# A minibinder on the helices of a YlxR domain

The starting design is a 68-residue minibinder that lays its helices 2 and 4 against a helical patch of a YlxR domain-containing protein from Chloroflexota. All structures here are computed, so every effect on binding is a prediction rather than a measurement.

Target sequence: MVKTASKQTKRPKHVPLRTCISCRETKSKRELLRVVRTPDGHVLIDDTGKKSGRGAYLCARLTCWKNALKSKRLEHEFEIAISDEDRANLEAYVATLPTD

Starting binder: SYEEEFEELLDFIRRNRSNLQKVGTRIVLFVKRMKREGVSEGIIRRQLEEIAREFGMDFAMKIFNYFN

Computed backbone of the complex, before any changes:
């Protein structure tokens, strides 16, 4: 008897999970934004997931980012002071995120 | 003067209109400087409303709301 499908049964996809450093919820990393500390000390949004450096994940929500940026959490996580330029870049991006 | 800085910002936006992140960063820096210099939130809001109307950049108001 041929199996019901050539792929057998539909399996749950393996989706890596990550935890938002602000709200502590664990989600598929596809639902989170990655922020990285690059080797040269910049803190940037990593749209592709391919930027080199230490990464952290946050929900794509204003409240999570505002809390992380106001609370030193990213600076503690990355063990670096975030430059004024990098902070302004992050804040410009964050201003476009949903409030809820 | 802050009026001169605003005109420079408008020129910057005109030159860099296709690069929203670059424009957004410059607007954030403008707002931070105006607040540091004691410019009232009402003046800053009206300037960012002008940007939103002229350039169709409603995110300028989102930046203002982030800082308030």

On binder helix 2, Q21 and T25 hydrogen-bond to target N89, and T25, V28 and L29 gather around target A88. V28 also meets target E91 and A92, while K32 forms a salt bridge with that glutamate. On binder helix 4, I63 rests on target A95, F67 on target E91, and Y66 on target L62, K66 and E91.

Each candidate is compared with the baseline, the best design so far. Changes always refer to binder residues.

## The two contact helices and the loop before helix 4

The first candidate is V28P+K62R. V28 sits against target A88, E91 and A92, while K62 only grazes target A95 and T96. Predicted affinity decreases sharply, and the model finds no convincing pose. Proline lacks a backbone NH and probably distorts helix 2, though the arginine may contribute too.

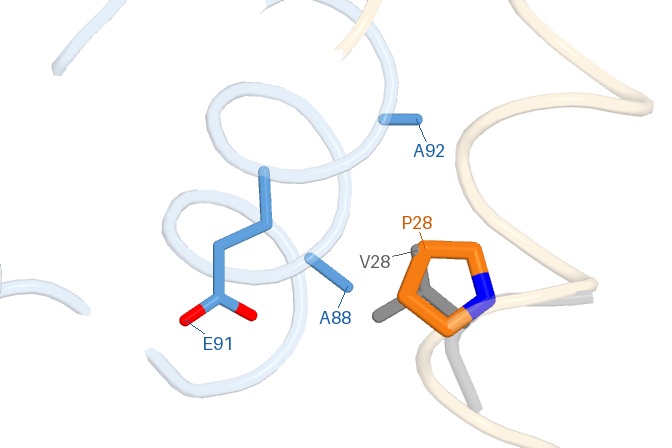
V28P overlaid on the earlier pose beside target A88, E91 and A92, with the old side chain gray, the new one orange and target residues blue. In every panel, a dashed line is a polar contact in that particular model; some don't hold up in repeat predictions, and the text doesn't count them.

M57L changes a loop residue that has no steady contact with the target. Predicted affinity increases greatly, and this becomes the baseline. Leucine makes no steady contact either, but K62 now packs on target T96, Y66 reaches target A95 as I63 withdraws, and Q21 gains a hydrogen bond to target N89. The effect seems indirect, perhaps through how the less flexible leucine positions helix 4.

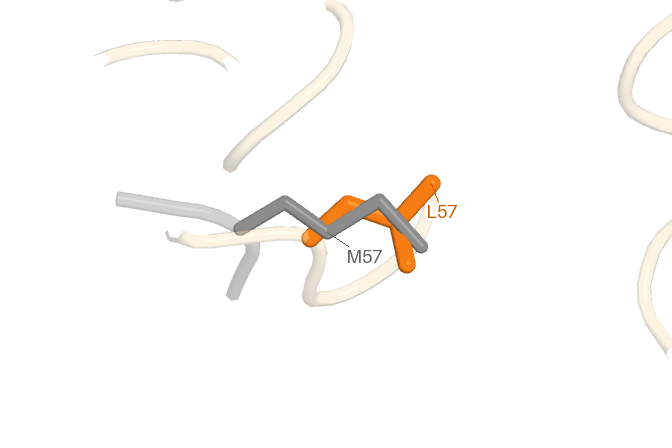
M57L, with no target residue near enough to draw.

I63F enlarges a residue that now just brushes target A95. The model finds this candidate much less likely to bind. The ring does pack on target A92 and A95, so the contacts alone do not explain the loss; its bulk may disturb the fit of the helices.

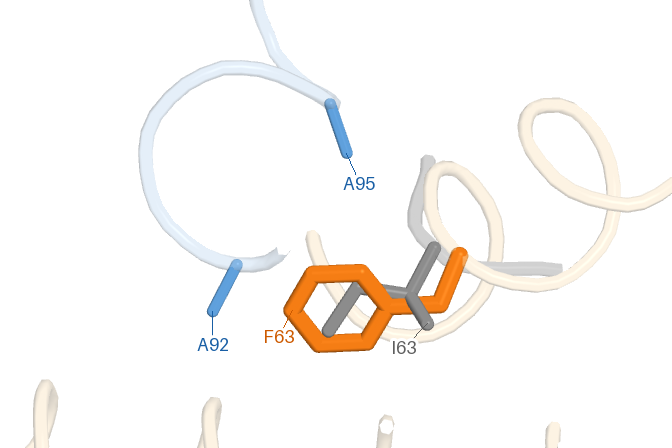
I63F beside target A92 and A95.

D11N+L29I pairs a helix 1 position lacking steady target contact with the leucine on target A88. The pair is predicted to be tolerated, without gain, and the baseline stays. I29 still covers target A88, suggesting that either hydrophobic shape serves, although Q21 loses a hydrogen bond to target N89.

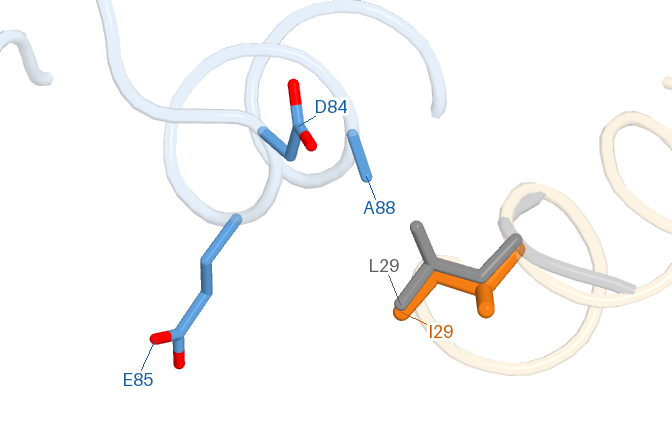
L29I near target D84, E85 and A88.

## Around target E91 and N89

F67K replaces the ring lying against target E91 with a positive side chain. The change is predicted to be severely damaging. K67 forms a salt bridge with target E91, but K32 loses its own. Helix 4 contacts also shift: F59 meets target T96, and K62 leaves it to hydrogen-bond with the backbone of target L97 and T99. The lysines probably compete for the glutamate, so the ring's packing is sacrificed for little return.

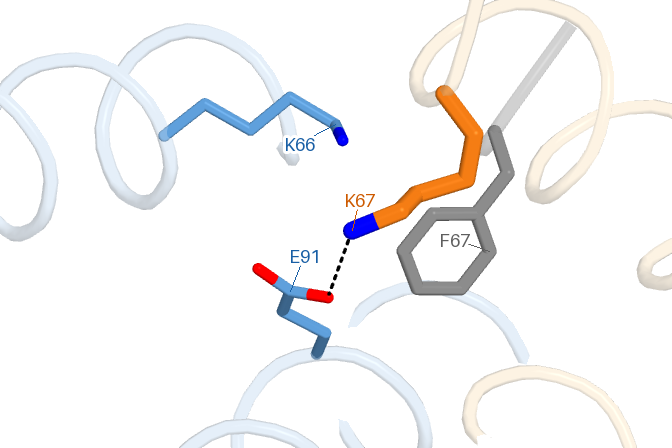
F67K with target K66 and E91.

Q21G removes a side chain that packs on and hydrogen-bonds to target N89. Predicted affinity is essentially unchanged, and the baseline stands. Glycine hardly reaches that asparagine, which suggests the bond is worth little, as is common where water can supply the same interaction.

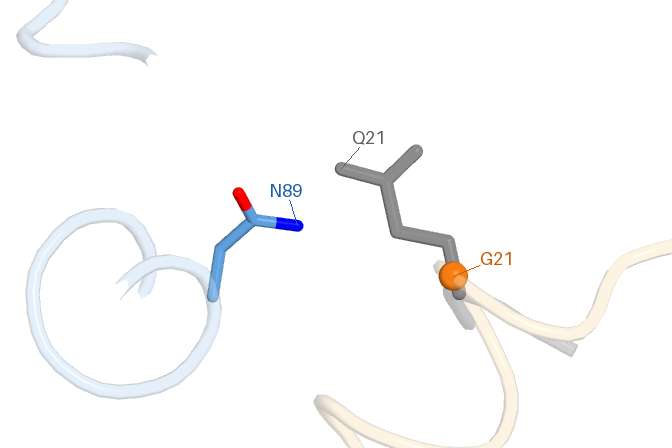
Q21G beside target N89.

Y66W+F67H changes neighbouring rings. Y66 packs on target L62, K66, E91 and A95 and makes a backbone hydrogen bond with target K66, while F67 lies on target E91. Predicted affinity decreases. W66 keeps that bond and reaches target W65 and L69 but leaves A95, and H67 hydrogen-bonds to target E91. The larger ring may fit less well, or histidine may pack worse than phenylalanine; this candidate cannot separate the two.

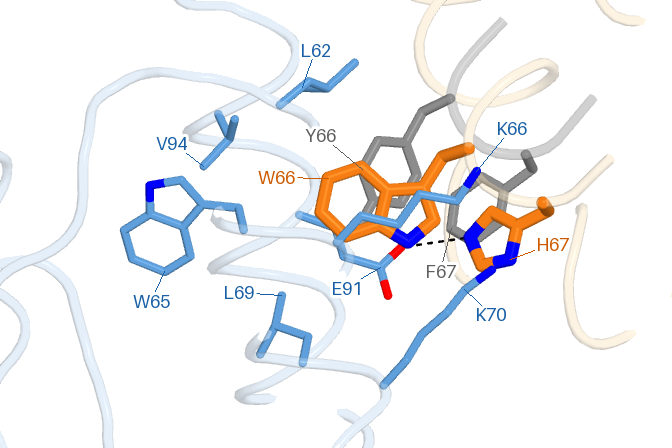
Y66W+F67H among target L62, W65, K66, L69 and E91.

## Helix 2 and its neighbours on helix 4

V28I+K32L enlarges the valine on target A88, E91 and A92 and replaces the lysine paired with target E91. Binding becomes far less likely by the model, with no reliable placement. Leucine cannot make the salt bridge, and isoleucine may crowd a close fit. Either could be responsible.

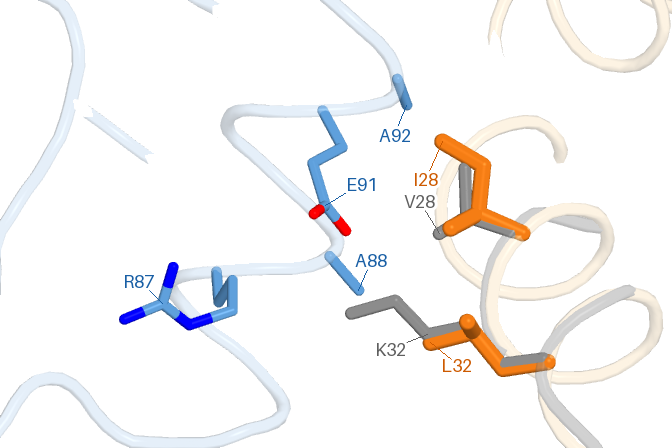
V28I+K32L overlaid on the earlier pose, with target R87, A88, E91 and A92.

V28R+F59Y alters the same valine, along with a phenylalanine that skims target T96. Predicted affinity decreases steeply, and again no dependable pose emerges. A long, charged arginine plausibly suits the small alanines poorly, although the tyrosine's share is unknown.

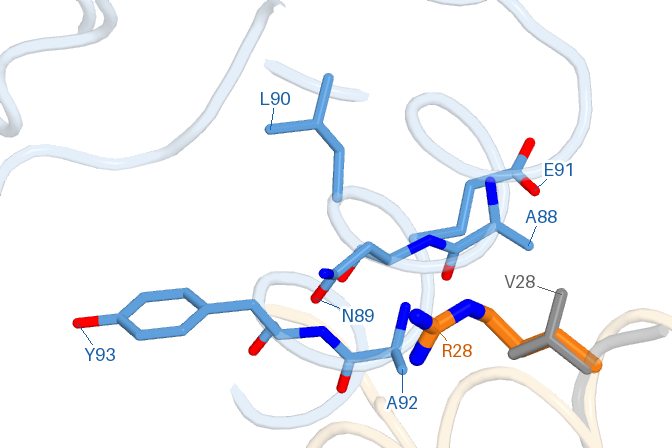
V28R overlaid on the earlier pose, near target A88, E91 and A92.

In G24L+Y66N, the glycine sits just within reach of target A92, and the tyrosine spans target L62, K66, E91 and A95. The combination is predicted to be very damaging. L24 packs on target A92, but N66 only grazes target L62 and K66 and lacks the backbone hydrogen bond. Losing the ring's broad contact is a likely cost, though the leucine may add to it.

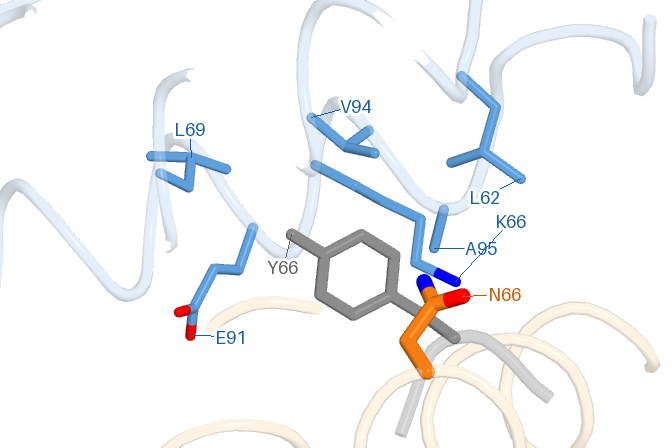
Y66N with target L62, K66, L69, E91, V94 and A95.

## The edges at target N89 and T96

Q21N+K62D shortens the glutamine bonded to target N89 and reverses the charge of the lysine on target T96. This is predicted to be advantageous, and the baseline now carries M57L+Q21N+K62D. N21 has only glancing contact with target N89, whereas D62 packs on both target A95 and T96. Since Q21G made little difference, a closer fit at position 62 is the likelier source, but neither change is tested alone.

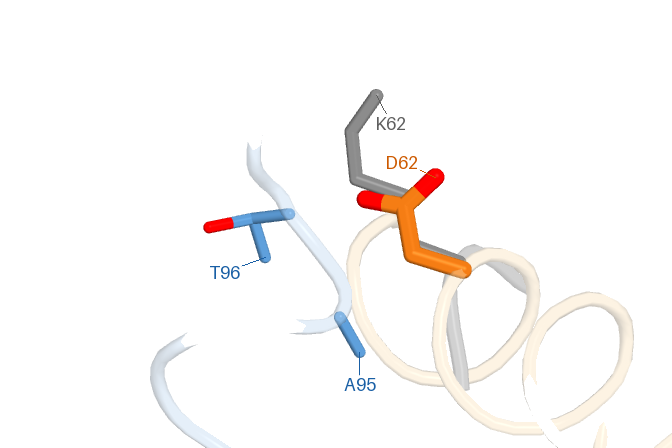
K62D beside target A95 and T96.

D62S removes the charge from the residue on target A95 and T96. The model rates binding about equally likely, so aspartate stays. Serine keeps the same contacts, implying that a short polar side chain matters more than negative charge.

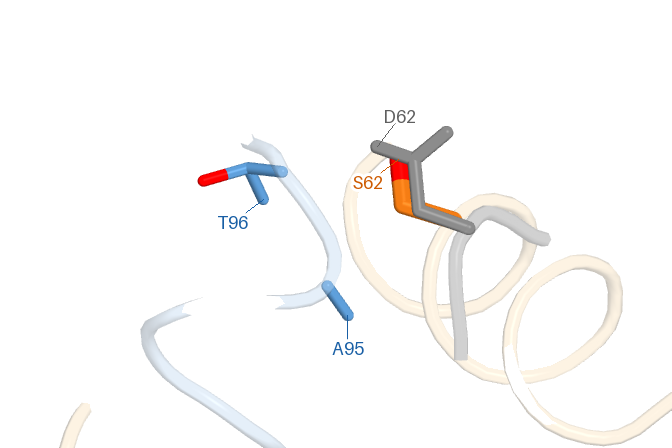
D62S beside target A95 and T96.

## Along helix 4 and the loop before helix 2

Y66R+F67Y replaces the tyrosine across target L62, K66, E91 and A95 and adds a hydroxyl to the ring on target E91. A large decrease in affinity is predicted, and the complex has no trustworthy pose. Arginine would bring positive charge near target K66 and cover the leucine poorly, though Y67 cannot be cleared of blame.

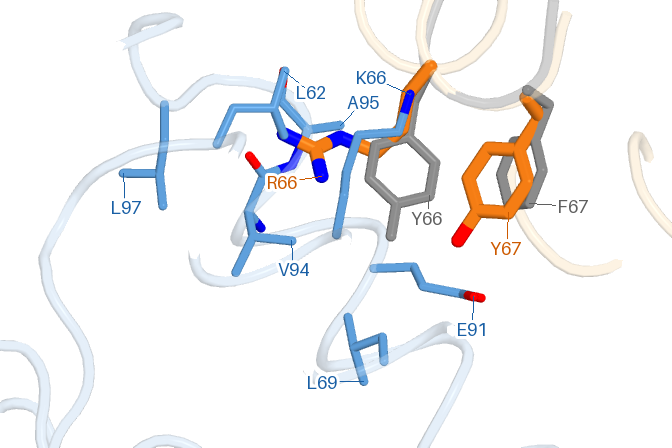
Y66R+F67Y overlaid on the earlier pose, with target L62, K66, L69, E91 and A95.

D62V puts a branched, nonpolar side chain in place of the aspartate on target A95 and T96. The candidate is much less likely to bind, by the model. V62 retains target A95 but loses T96, and Y66 loses its backbone hydrogen bond with target K66. Branching next to the backbone may shift helix 4 in a way that aspartate and serine do not.

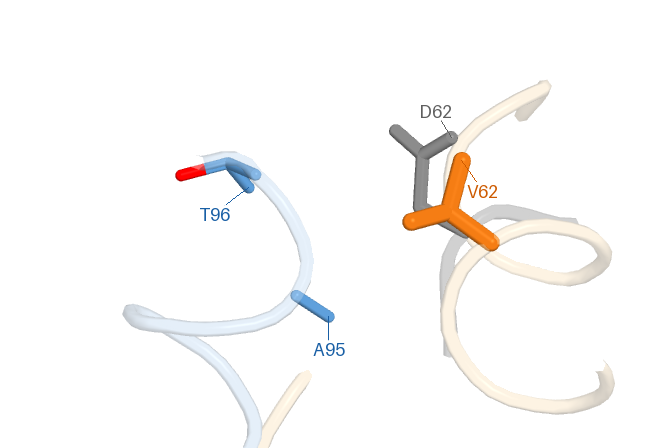
D62V beside target A95 and T96.

S18G trims a loop residue without steady target contact. It is predicted to be tolerated, leaving the baseline as it is. Glycine likewise stays off the target, and any added flexibility appears to cost little.

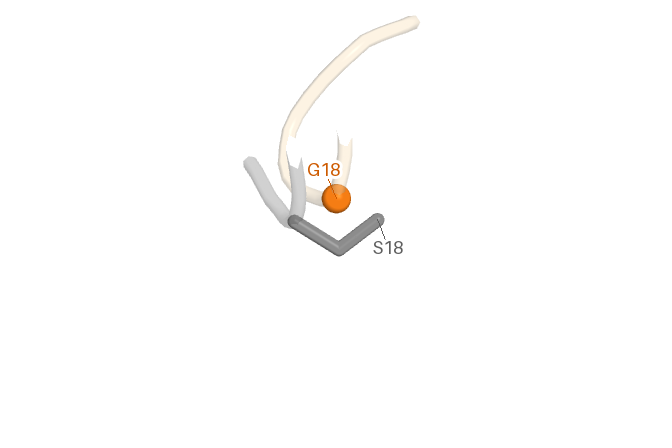
S18G, with no target residue close enough to show.

## The faces over target A88, A92 and L62

L29N+Y66D puts small polar residues in place of the leucine on target A88 and the tyrosine spanning target L62, K66, E91 and A95. Predicted affinity decreases drastically, with no settled pose. Both helices lose nonpolar surface, and aspartate may also be repelled by target E91.

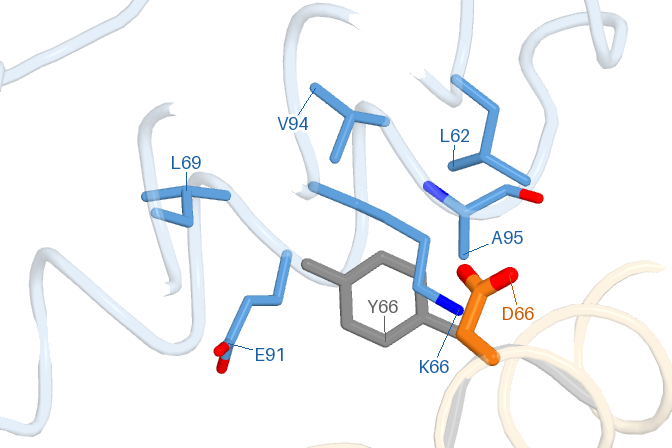
Y66D overlaid on the earlier pose, with target L62, K66, E91 and A95.

T25I+Y66R changes that tyrosine together with the threonine that packs on target A88 and N89 and hydrogen-bonds to the latter. The model predicts heavy damage and cannot place the binder with confidence. Isoleucine has no hydroxyl to offer, but Y66R has already appeared in a similarly poor pair, so the threonine's importance remains uncertain.

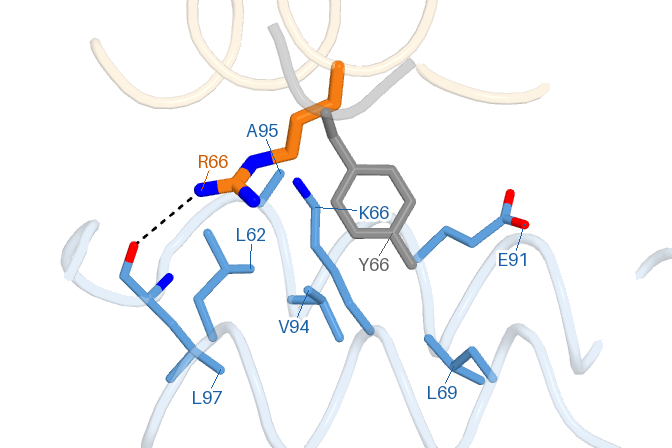
Y66R with target L62, K66, L69, E91 and A95.

G24L, now alone, adds a side chain where glycine scarcely meets target A92. Predicted affinity decreases. Leucine makes little more contact there, while D62 loses target A95 and T96, and F59 moves onto that threonine. The added bulk probably disturbs how helix 4 sits.

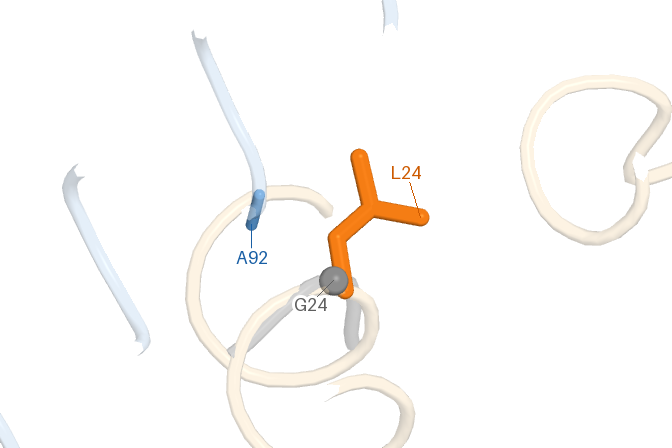
G24L beside target A92.

## What this surface asks of a binder

The best design carries M57L+Q21N+K62D. It has a confidently modelled interface and is predicted to be far more likely to bind than the start.

Final binder: SYEEEFEELLDFIRRNRSNLNKVGTRIVLFVKRMKREGVSEGIIRRQLEEIAREFGLDFAMDIFNYFN

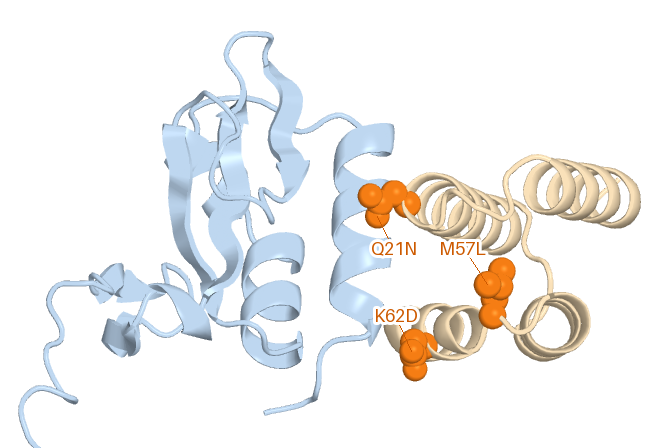
The final complex, with the target pale blue, the binder pale orange and the changed side chains as orange spheres.

On binder helix 2, the predictions favor a compact face over target A88, N89 and A92: glycine at 24, a hydrogen-bonding threonine at 25, valine at 28, and leucine or isoleucine at 29, with K32 pairing with target E91. On helix 4, they favor tyrosine at 66 across target L62, K66, E91 and A95, phenylalanine at 67, and a short polar residue at 62. The evidence for positions 25, 28, 32 and 66 comes from contacts and paired changes, so it is less direct.

Away from the target, leucine at 57 gives the largest predicted gain, while positions 18 and 21 look forgiving. The predictions disfavor added bulk at 24 or 63, valine at 62, and a lysine at 67 competing for target E91. An added contact is worth judging by what it displaces.